# Designing a nanobody against deoxynucleoside kinase

The target is deoxynucleoside kinase from Thermotogota: MGKMIVFAGNVGSGKTTIARALADALGFEIHFESVSDNPFLEDFYHNQRKWAYHLQTFFLIHRFTALKEAMEKGSNIVFDRSIYEDAEIFARNLYETGKMEKREFETYLDMFYSMIKYIPHPDLLVFIDADIDTILARIRKRGRNMELEVPIAYWQQLANLYDSWISRYDYSPVYRIDAKFVDIERYPDHLDKIVSDVKRILKI

The starting nanobody, numbered sequentially like the target, is: QVQLVESGGGLVRTGGSLRLSCAASGSSFRILLAKWYRQAPGLQREWIATISSNKYASYASSVEGRFTGSRENEETVYLYLNNLEPEDTAVYYCEVLLYDLLFFYWGQGTQVTVSS

Predicted starting complex, target first:
Amino acid sequence: MGKMIVFAGNVGSGKTTIARALADALGFEIHFESVSDNPFLEDFYHNQRKWAYHLQTFFLIHRFTALKEAMEKGSNIVFDRSIYEDAEIFARNLYETGKMEKREFETYLDMFYSMIKYIPHPDLLVFIDADIDTILARIRKRGRNMELEVPIAYWQQLANLYDSWISRYDYSPVYRIDAKFVDIERYPDHLDKIVSDVKRILKI
Amino acid sequence: QVQLVESGGGLVRTGGSLRLSCAASGSSFRILLAKWYRQAPGLQREWIATISSNKYASYASSVEGRFTGSRENEETVYLYLNNLEPEDTAVYYCEVLLYDLLFFYWGQGTQVTVSS
């Protein structure tokens, strides 16, 4: 059975860049959470409260199926994002912002926890920790339109969800990368350290 | 670093074709769904297409059969404009739902001009 590394991190954190580079350096396959066809997306656009549960349930099933098929292959794998974030960040965010009612969210979580019993846990979670100031500084350099479309309070809510989830996560070791001090595109030595640390943790 | 950019507009003759694209900056942003709108001078903004994937797309009756949405990856949505007529002259906008934020963003627009 191959090694499975799962990446997590807020948007704008540099997660995908690091995930690709790590997979290449280790000779691991990389799996992006694909944009699968979701038949509820247009309905969700028009009425998020009515359709959030349907949307998230479709993603949950798709993510589980893709993960299970990849694990049955037996290769060493890096996941850029995973079923864990779909449940603990994105579905939970929809519930906390009133787009999913309590019984819908509780049912969703019951499905998630029941489903992950049928897959191996990750060998490592790599968490790209980017504070709000770092994310917002990157966005502000690009223009004010982004600031008008996503309130600071929403960014804080996402950050709080990640902090809470990471504090509760106990399925594997967690390797935390502070995005404020890591830029593998400008400083290749940053990647070398990440690769070395990950090899040590995974004993490979 | 999310920046939504429409591109591919320009001047084309009647019967011509253009390909518009809508992309979010940064490889960490993935587009779940894009809606295309257009606004001709002096008119209200008009919905013309909704594209989530090559499988799930819908079109306004005014463009159905001539315009086709498509995707080659999760970061860009294309709208192919075929058999263009002068009445298609407008600024074309996309609005996207980003997977990582579950939030909607508008682009700045791209001008399409169709000459006789």

All structures and changes in binding here are computed, not measured.

## The CDR loops

Q: Binder Y56 rests on target D37, N38 and P39, binder Y99 hydrogen-bonds to target D86, and binder D100 pairs with target R81. True or false: Y56R/Y99P/D100G is predicted to bind less tightly than the starting design.

A: True, predicted binding weakens. The model cannot place this variant reliably, and no single substitution can be blamed.

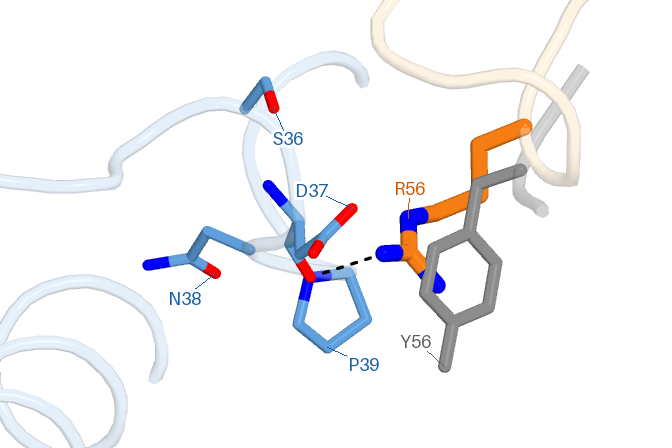
Y56R beside target D37, N38 and P39, with the old side chain gray, the new one orange and target residues blue. Throughout, dashed lines are the polar contacts of just the one model drawn; some don't hold up in repeat predictions, and the text doesn't count them.

Q: Binder F103 lies against target V150, P151 and Y154. Should F103L be avoided?

A: Not necessarily; it is predicted to be neutral. Leucine loses P151 but keeps the other two, which apparently suffices. The running best is unchanged.

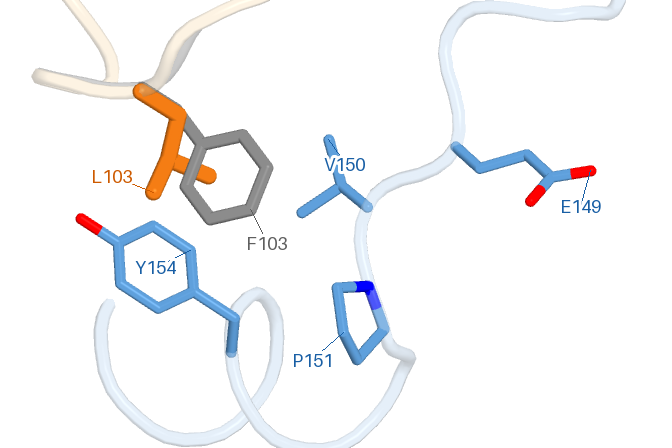
F103L with target V150, P151 and Y154.

Q: Binder L32 touches target V35 and L41. With L32M, how would the binder fare?

A: Likely better, and it becomes the running best. Methionine keeps both contacts and adds target F59, so its longer, flexible chain probably fills this hydrophobic patch more fully.

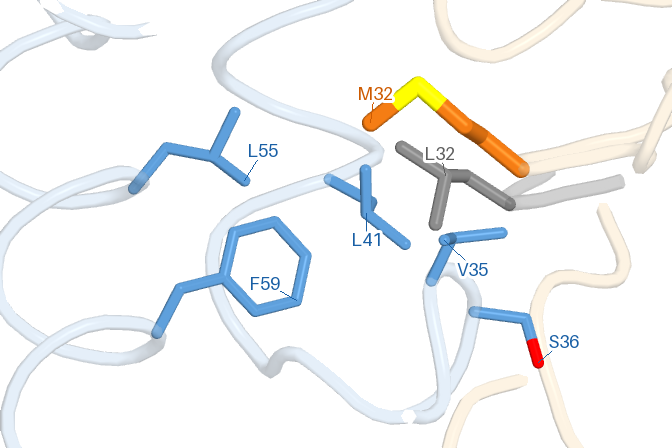
L32M with target V35, L41 and F59.

Q: Binder Y56 covers the target's D37–P39 loop. True or false: Y56I is predicted to bind less tightly than the running best.

A: True, so it is dropped. Isoleucine finds no lasting contact, perhaps because it lacks the ring's reach and flat face.

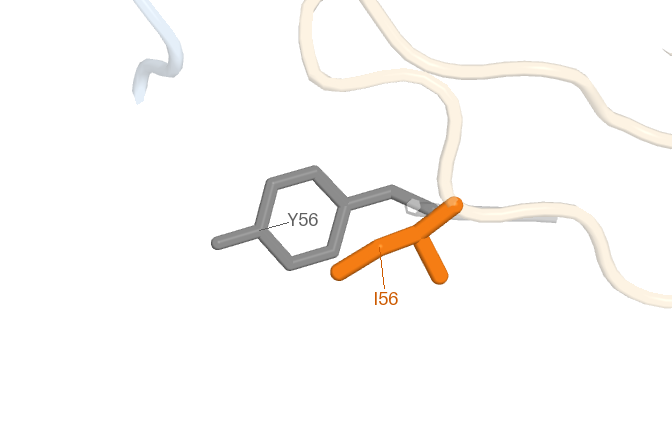
Y56I, with the old binder laid onto the new pose and no target residue near enough to draw.

Q: Besides Y56 on that loop, the binder has Y99 against target V35, R81, D86 and F90, and F104 on target Y45. Should Y56G/Y99M/F104L be avoided?

A: Yes, predicted binding drops. Three aromatic rings disappear together, but without a trustworthy pose the cause remains uncertain.

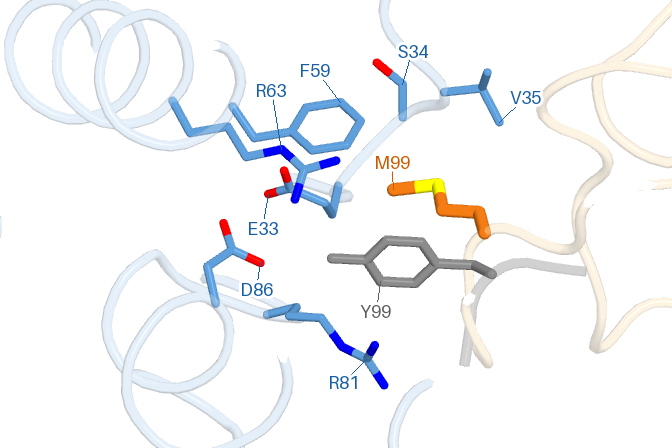
Y99M with target V35, R63, R81 and D86.

Q: Binder R30 contacts target E33, V35 and D80, close to the like-charged R81. Binder S53 grazes target S36 and D37, and binder F104 meets target Y45. How would R30I/S53N/F104G fare?

A: Likely on par with the running best, which stays. I30 keeps only V35, N53 hydrogen-bonds to the S36 backbone, and G104 hardly reaches Y45. Gains and losses may cancel.

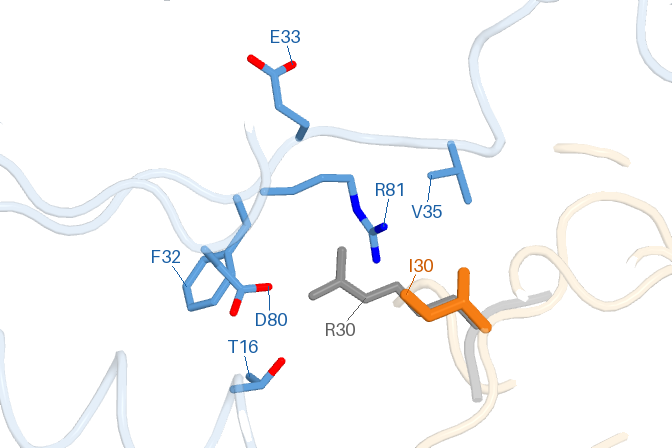
R30I with target E33, V35, D80 and R81.

## The hydrophobic pocket and the glycine-rich loop

Q: Binder L102 sits against target F44 and L94. True or false: L102W is predicted to bind less tightly than the running best.

A: False; it is predicted to bind more tightly and is kept. Tryptophan retains both contacts and adds target L55, Q56, F59 and F90. Its broad ring probably fills a pocket that leucine leaves partly empty.

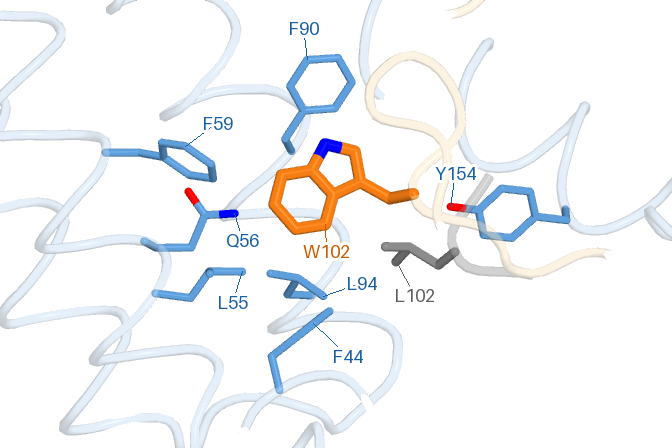
L102W with target F44, L55, Q56, F59, F90 and L94.

Q: Binder S28 has no stable partner, while binder S53 touches target S36 and binder F104 touches target Y45 and Q48. Should S28D/S53N/F104I be avoided?

A: No, it boosts predicted binding and becomes the running best. D28 hydrogen-bonds to target T16 and the backbone of G12 and S13. Such loops typically cradle phosphate, so a carboxylate plausibly suits this one. N53 bonds to the S36 backbone and I104 keeps Y45, so the credit cannot be assigned to D28 alone.

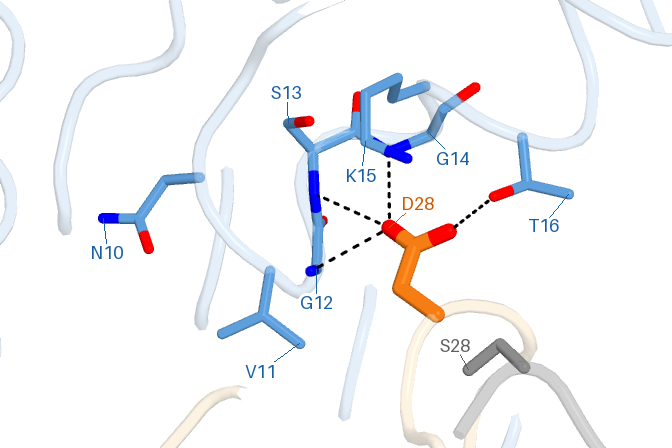
S28D with target V11, G12, S13 and T16.

Q: Binder R30 contacts target E33 and V35 near R81, and binder S58 has no steady partner. Binder D100 meets target V11 and R81, and binder Y105 meets target V150. How would R30Y/S58K/D100G/Y105L fare?

A: Likely better, and all four are carried forward. Y30 hydrogen-bonds to target T16 and D80 and lies against V35 and R81, while K58 forms a salt bridge with target E42. G100 and L105 make little contact. Relief of repulsion at R81 and the new bonds may contribute, though none is isolated.

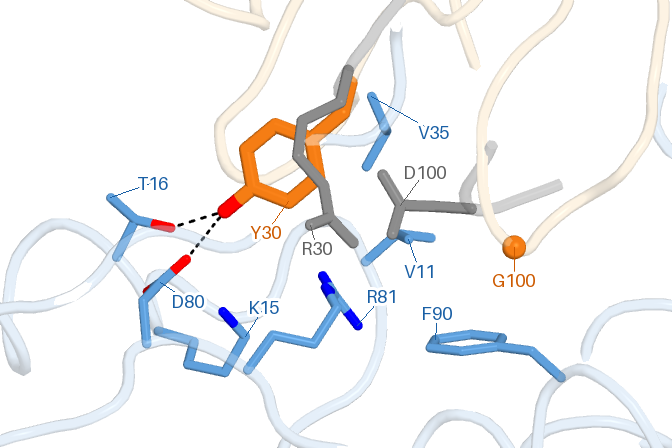
R30Y and D100G with target V11, T16, V35, D80, R81 and F90.

## The binder's aromatic side chains

Q: Binder F103 still rests on target V150, P151 and Y154. True or false: F103Y is predicted to bind less tightly than the running best.

A: False; predicted binding is roughly equal, and F103 stays. Tyrosine makes the same contacts, and its hydroxyl gains no bond. As with leucine, a sizeable nonpolar surface seems sufficient.

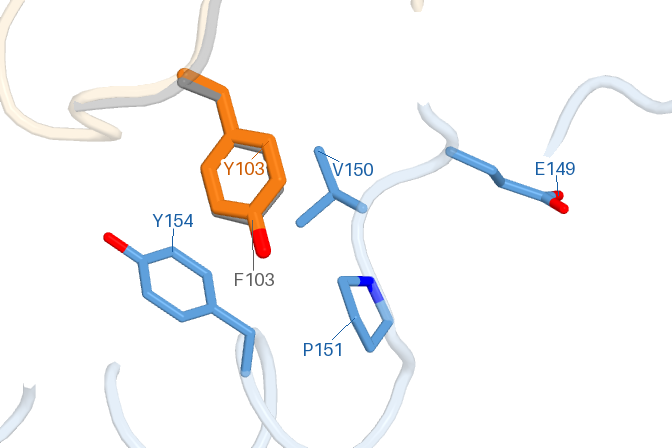
F103Y with target V150, P151 and Y154.

Q: Binder F29 nestles among target V11, G12, I139 and W155. Should F29Y be avoided?

A: Not necessarily; the prediction is neutral, and F29 stays. Tyrosine keeps V11 and G12 but loses I139 and W155. The contacts do not explain why this costs so little.

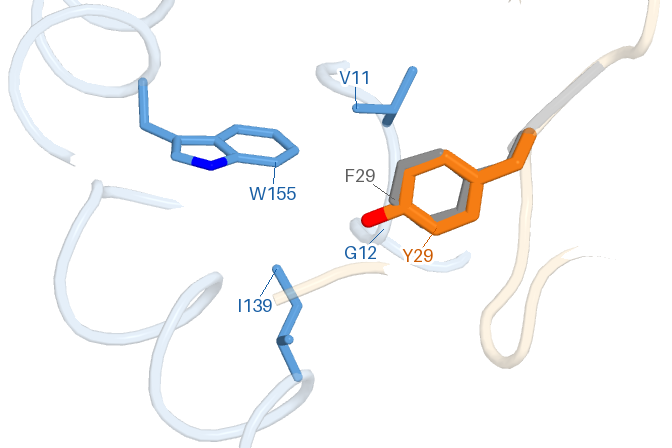
F29Y with target V11, G12, I139 and W155.

Q: Binder W102 now contacts target F44, Q48, Q56, F90 and L94. How would W102S fare?

A: Likely worse, so tryptophan stays. Serine keeps only a backbone hydrogen bond to Q48. Together with the leucine comparison, this suggests that the pocket rewards hydrophobic bulk.

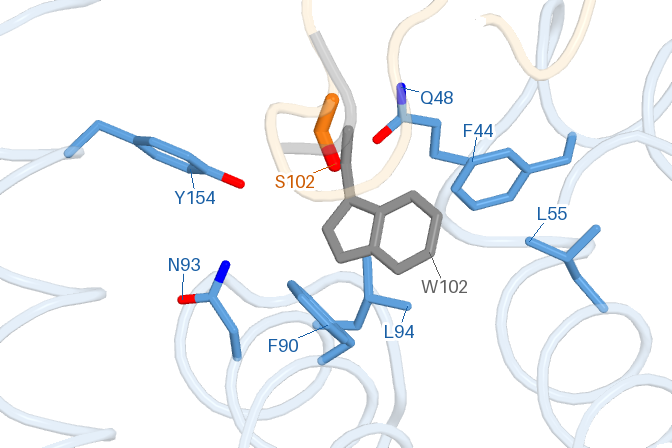
W102S with target F44, Q48, F90 and L94.

## The active-site cleft and its rim

Q: Binder G100 only brushes target F90, N93 and Y154. True or false: G100K is predicted to bind less tightly than the running best.

A: True, by a wide margin, and it is discarded. Lysine touches target V11 and F90 and pairs with E85, but approaches the positive K15. Binder D28 also loses contacts with the glycine-rich loop. Repulsion and crowding probably outweigh the new salt bridge.

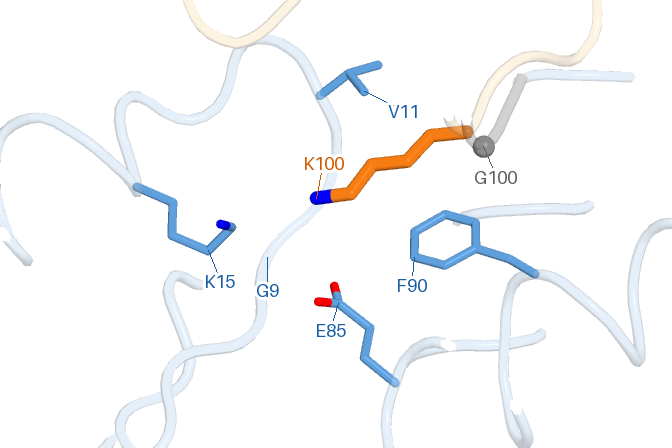
G100K with target V11, K15, E85 and F90.

Q: Binder K35 pairs with target E42 and touches Y45, binder N53 bonds to target S36, and binder L101 contacts target V11, Y154 and W155. Should K35W/N53S/L101Y be avoided?

A: Yes, predicted binding drops sharply. W35 loses the salt bridge and S53 the hydrogen bond. Y101 gains target N10, F90 and L158 but loses W155, while binder D28 loses some of its hold. The larger ring may crowd the cleft, though any of the three could be responsible.

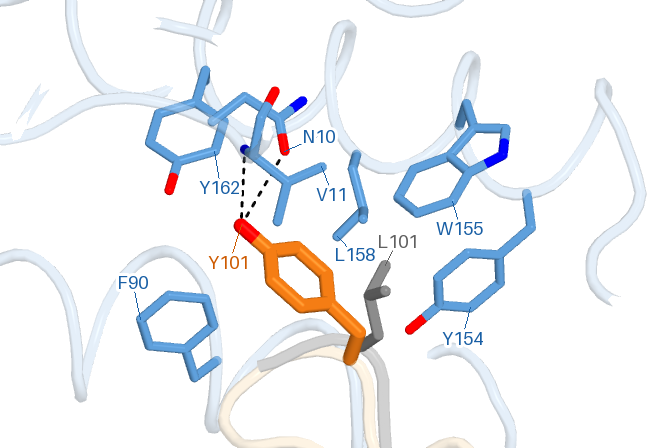
L101Y with target N10, V11, F90, W155 and L158.

Q: Binder Y30 bonds to target T16 and D80, and binder M32 touches target V35, L41, L55 and F59. Binder Y99 contacts target V35, F59, R81 and F90 and bonds to R63 and D86, while binder I104 touches target Y45. How would Y30I/M32L/Y99E/I104P fare?

A: Likely far worse, so none is kept. I30 loses both hydrogen bonds, L32 loses V35 and L55, and P104 keeps Y45. E99 pairs with R63 and R81 but gives up the ring's packing and sits near the negative D86. Several of these losses probably add up.

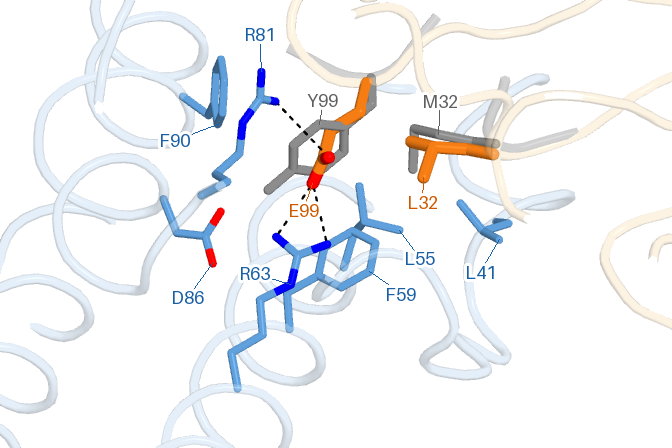
Y99E and M32L with target L41, F59, R63, R81 and D86.

Q: Binder D28 hydrogen-bonds along the target backbone from S13 to T16. Binder K35 pairs with target E42 and, like binder I104, touches target Y45. True or false: D28T/K35R/I104L is predicted to bind less tightly than the running best.

A: True, and the running best stands. T28 touches target G14 and T16 without those hydrogen bonds, R35 trades the salt bridge for a bond to Y45, and L104 keeps Y45. Losing the carboxylate is a plausible cause, though it is not tested alone.

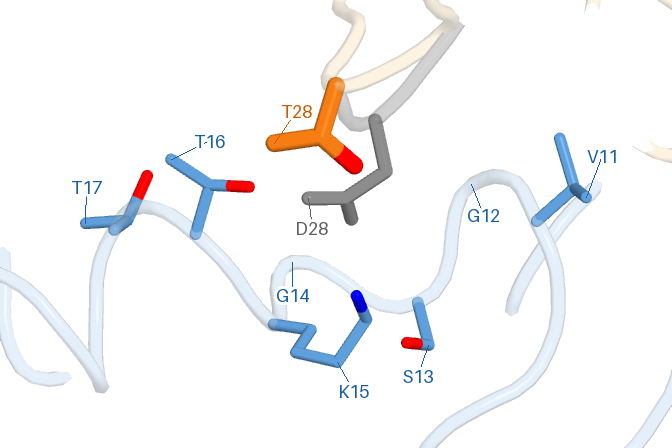
D28T with target S13, G14, K15 and T16.

Q: Binder F29 contacts target V11, G12, I139 and W155, binder Y99 bonds to target R63 and D86, and binder G100 skims target F90. Should F29L/Y99L/G100R be avoided?

A: Yes, predicted binding falls steeply. Both leucines make only faint contact. R100 pairs with target E33 but lies near the positive R63 and R81. This echoes G100K, although the two lost rings may matter too.

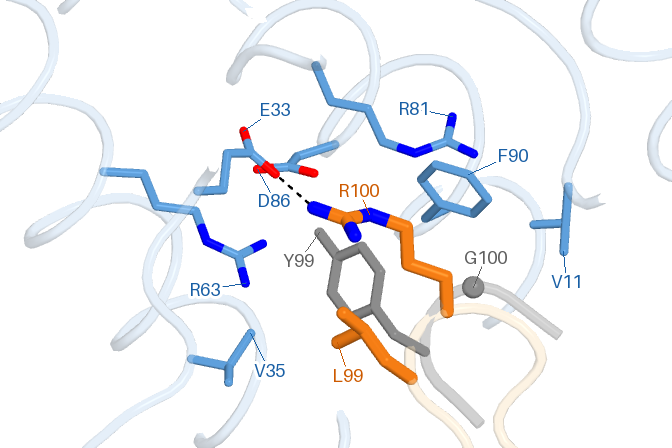
Y99L and G100R with target E33, R63, R81, D86 and F90.

## What the target wants

The best design overall comes from round 9. It has a confidently modelled interface and is predicted to bind far better than the start: QVQLVESGGGLVRTGGSLRLSCAASGSDFYIMLAKWYRQAPGLQREWIATISNNKYAKYASSVEGRFTGSRENEETVYLYLNNLEPEDTAVYYCEVLLYGLWFILWGQGTQVTVSS

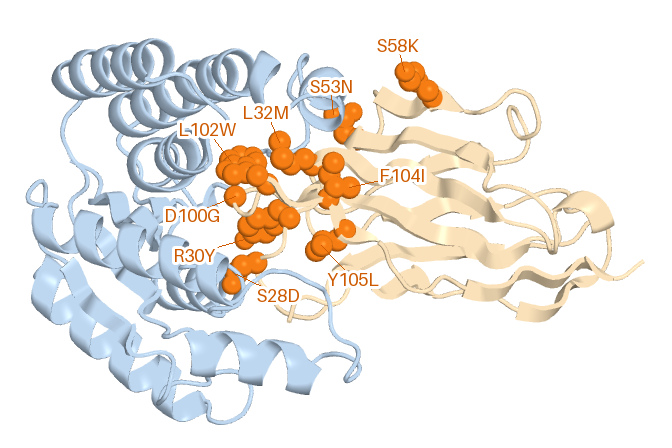
The final complex, with the target pale blue, the binder pale orange and side chains that differ from the start as orange spheres.

The predictions most clearly favor two hydrophobic side chains on the binder, each tested alone: tryptophan at 102 among target F44, F90 and L94, and methionine at 32 reaching target F59.

With less certainty, because they change only in groups, they favor aspartate at binder position 28 for the target's glycine-rich loop, tyrosine at 30 for target T16 and D80, and tyrosine at 99 for target R63 and D86. The same caution applies to leucine at 101 and to lysines at 35 and 58, which face target E42.

Binder position 103 tolerates phenylalanine, tyrosine or leucine, and position 29 accepts either phenylalanine or tyrosine. The predictions disfavor serine at 102, isoleucine in place of Y56, and a long, positive side chain at 100, where the best design has glycine. In this cleft, a new salt bridge seems to offer little when it also brings like charges together.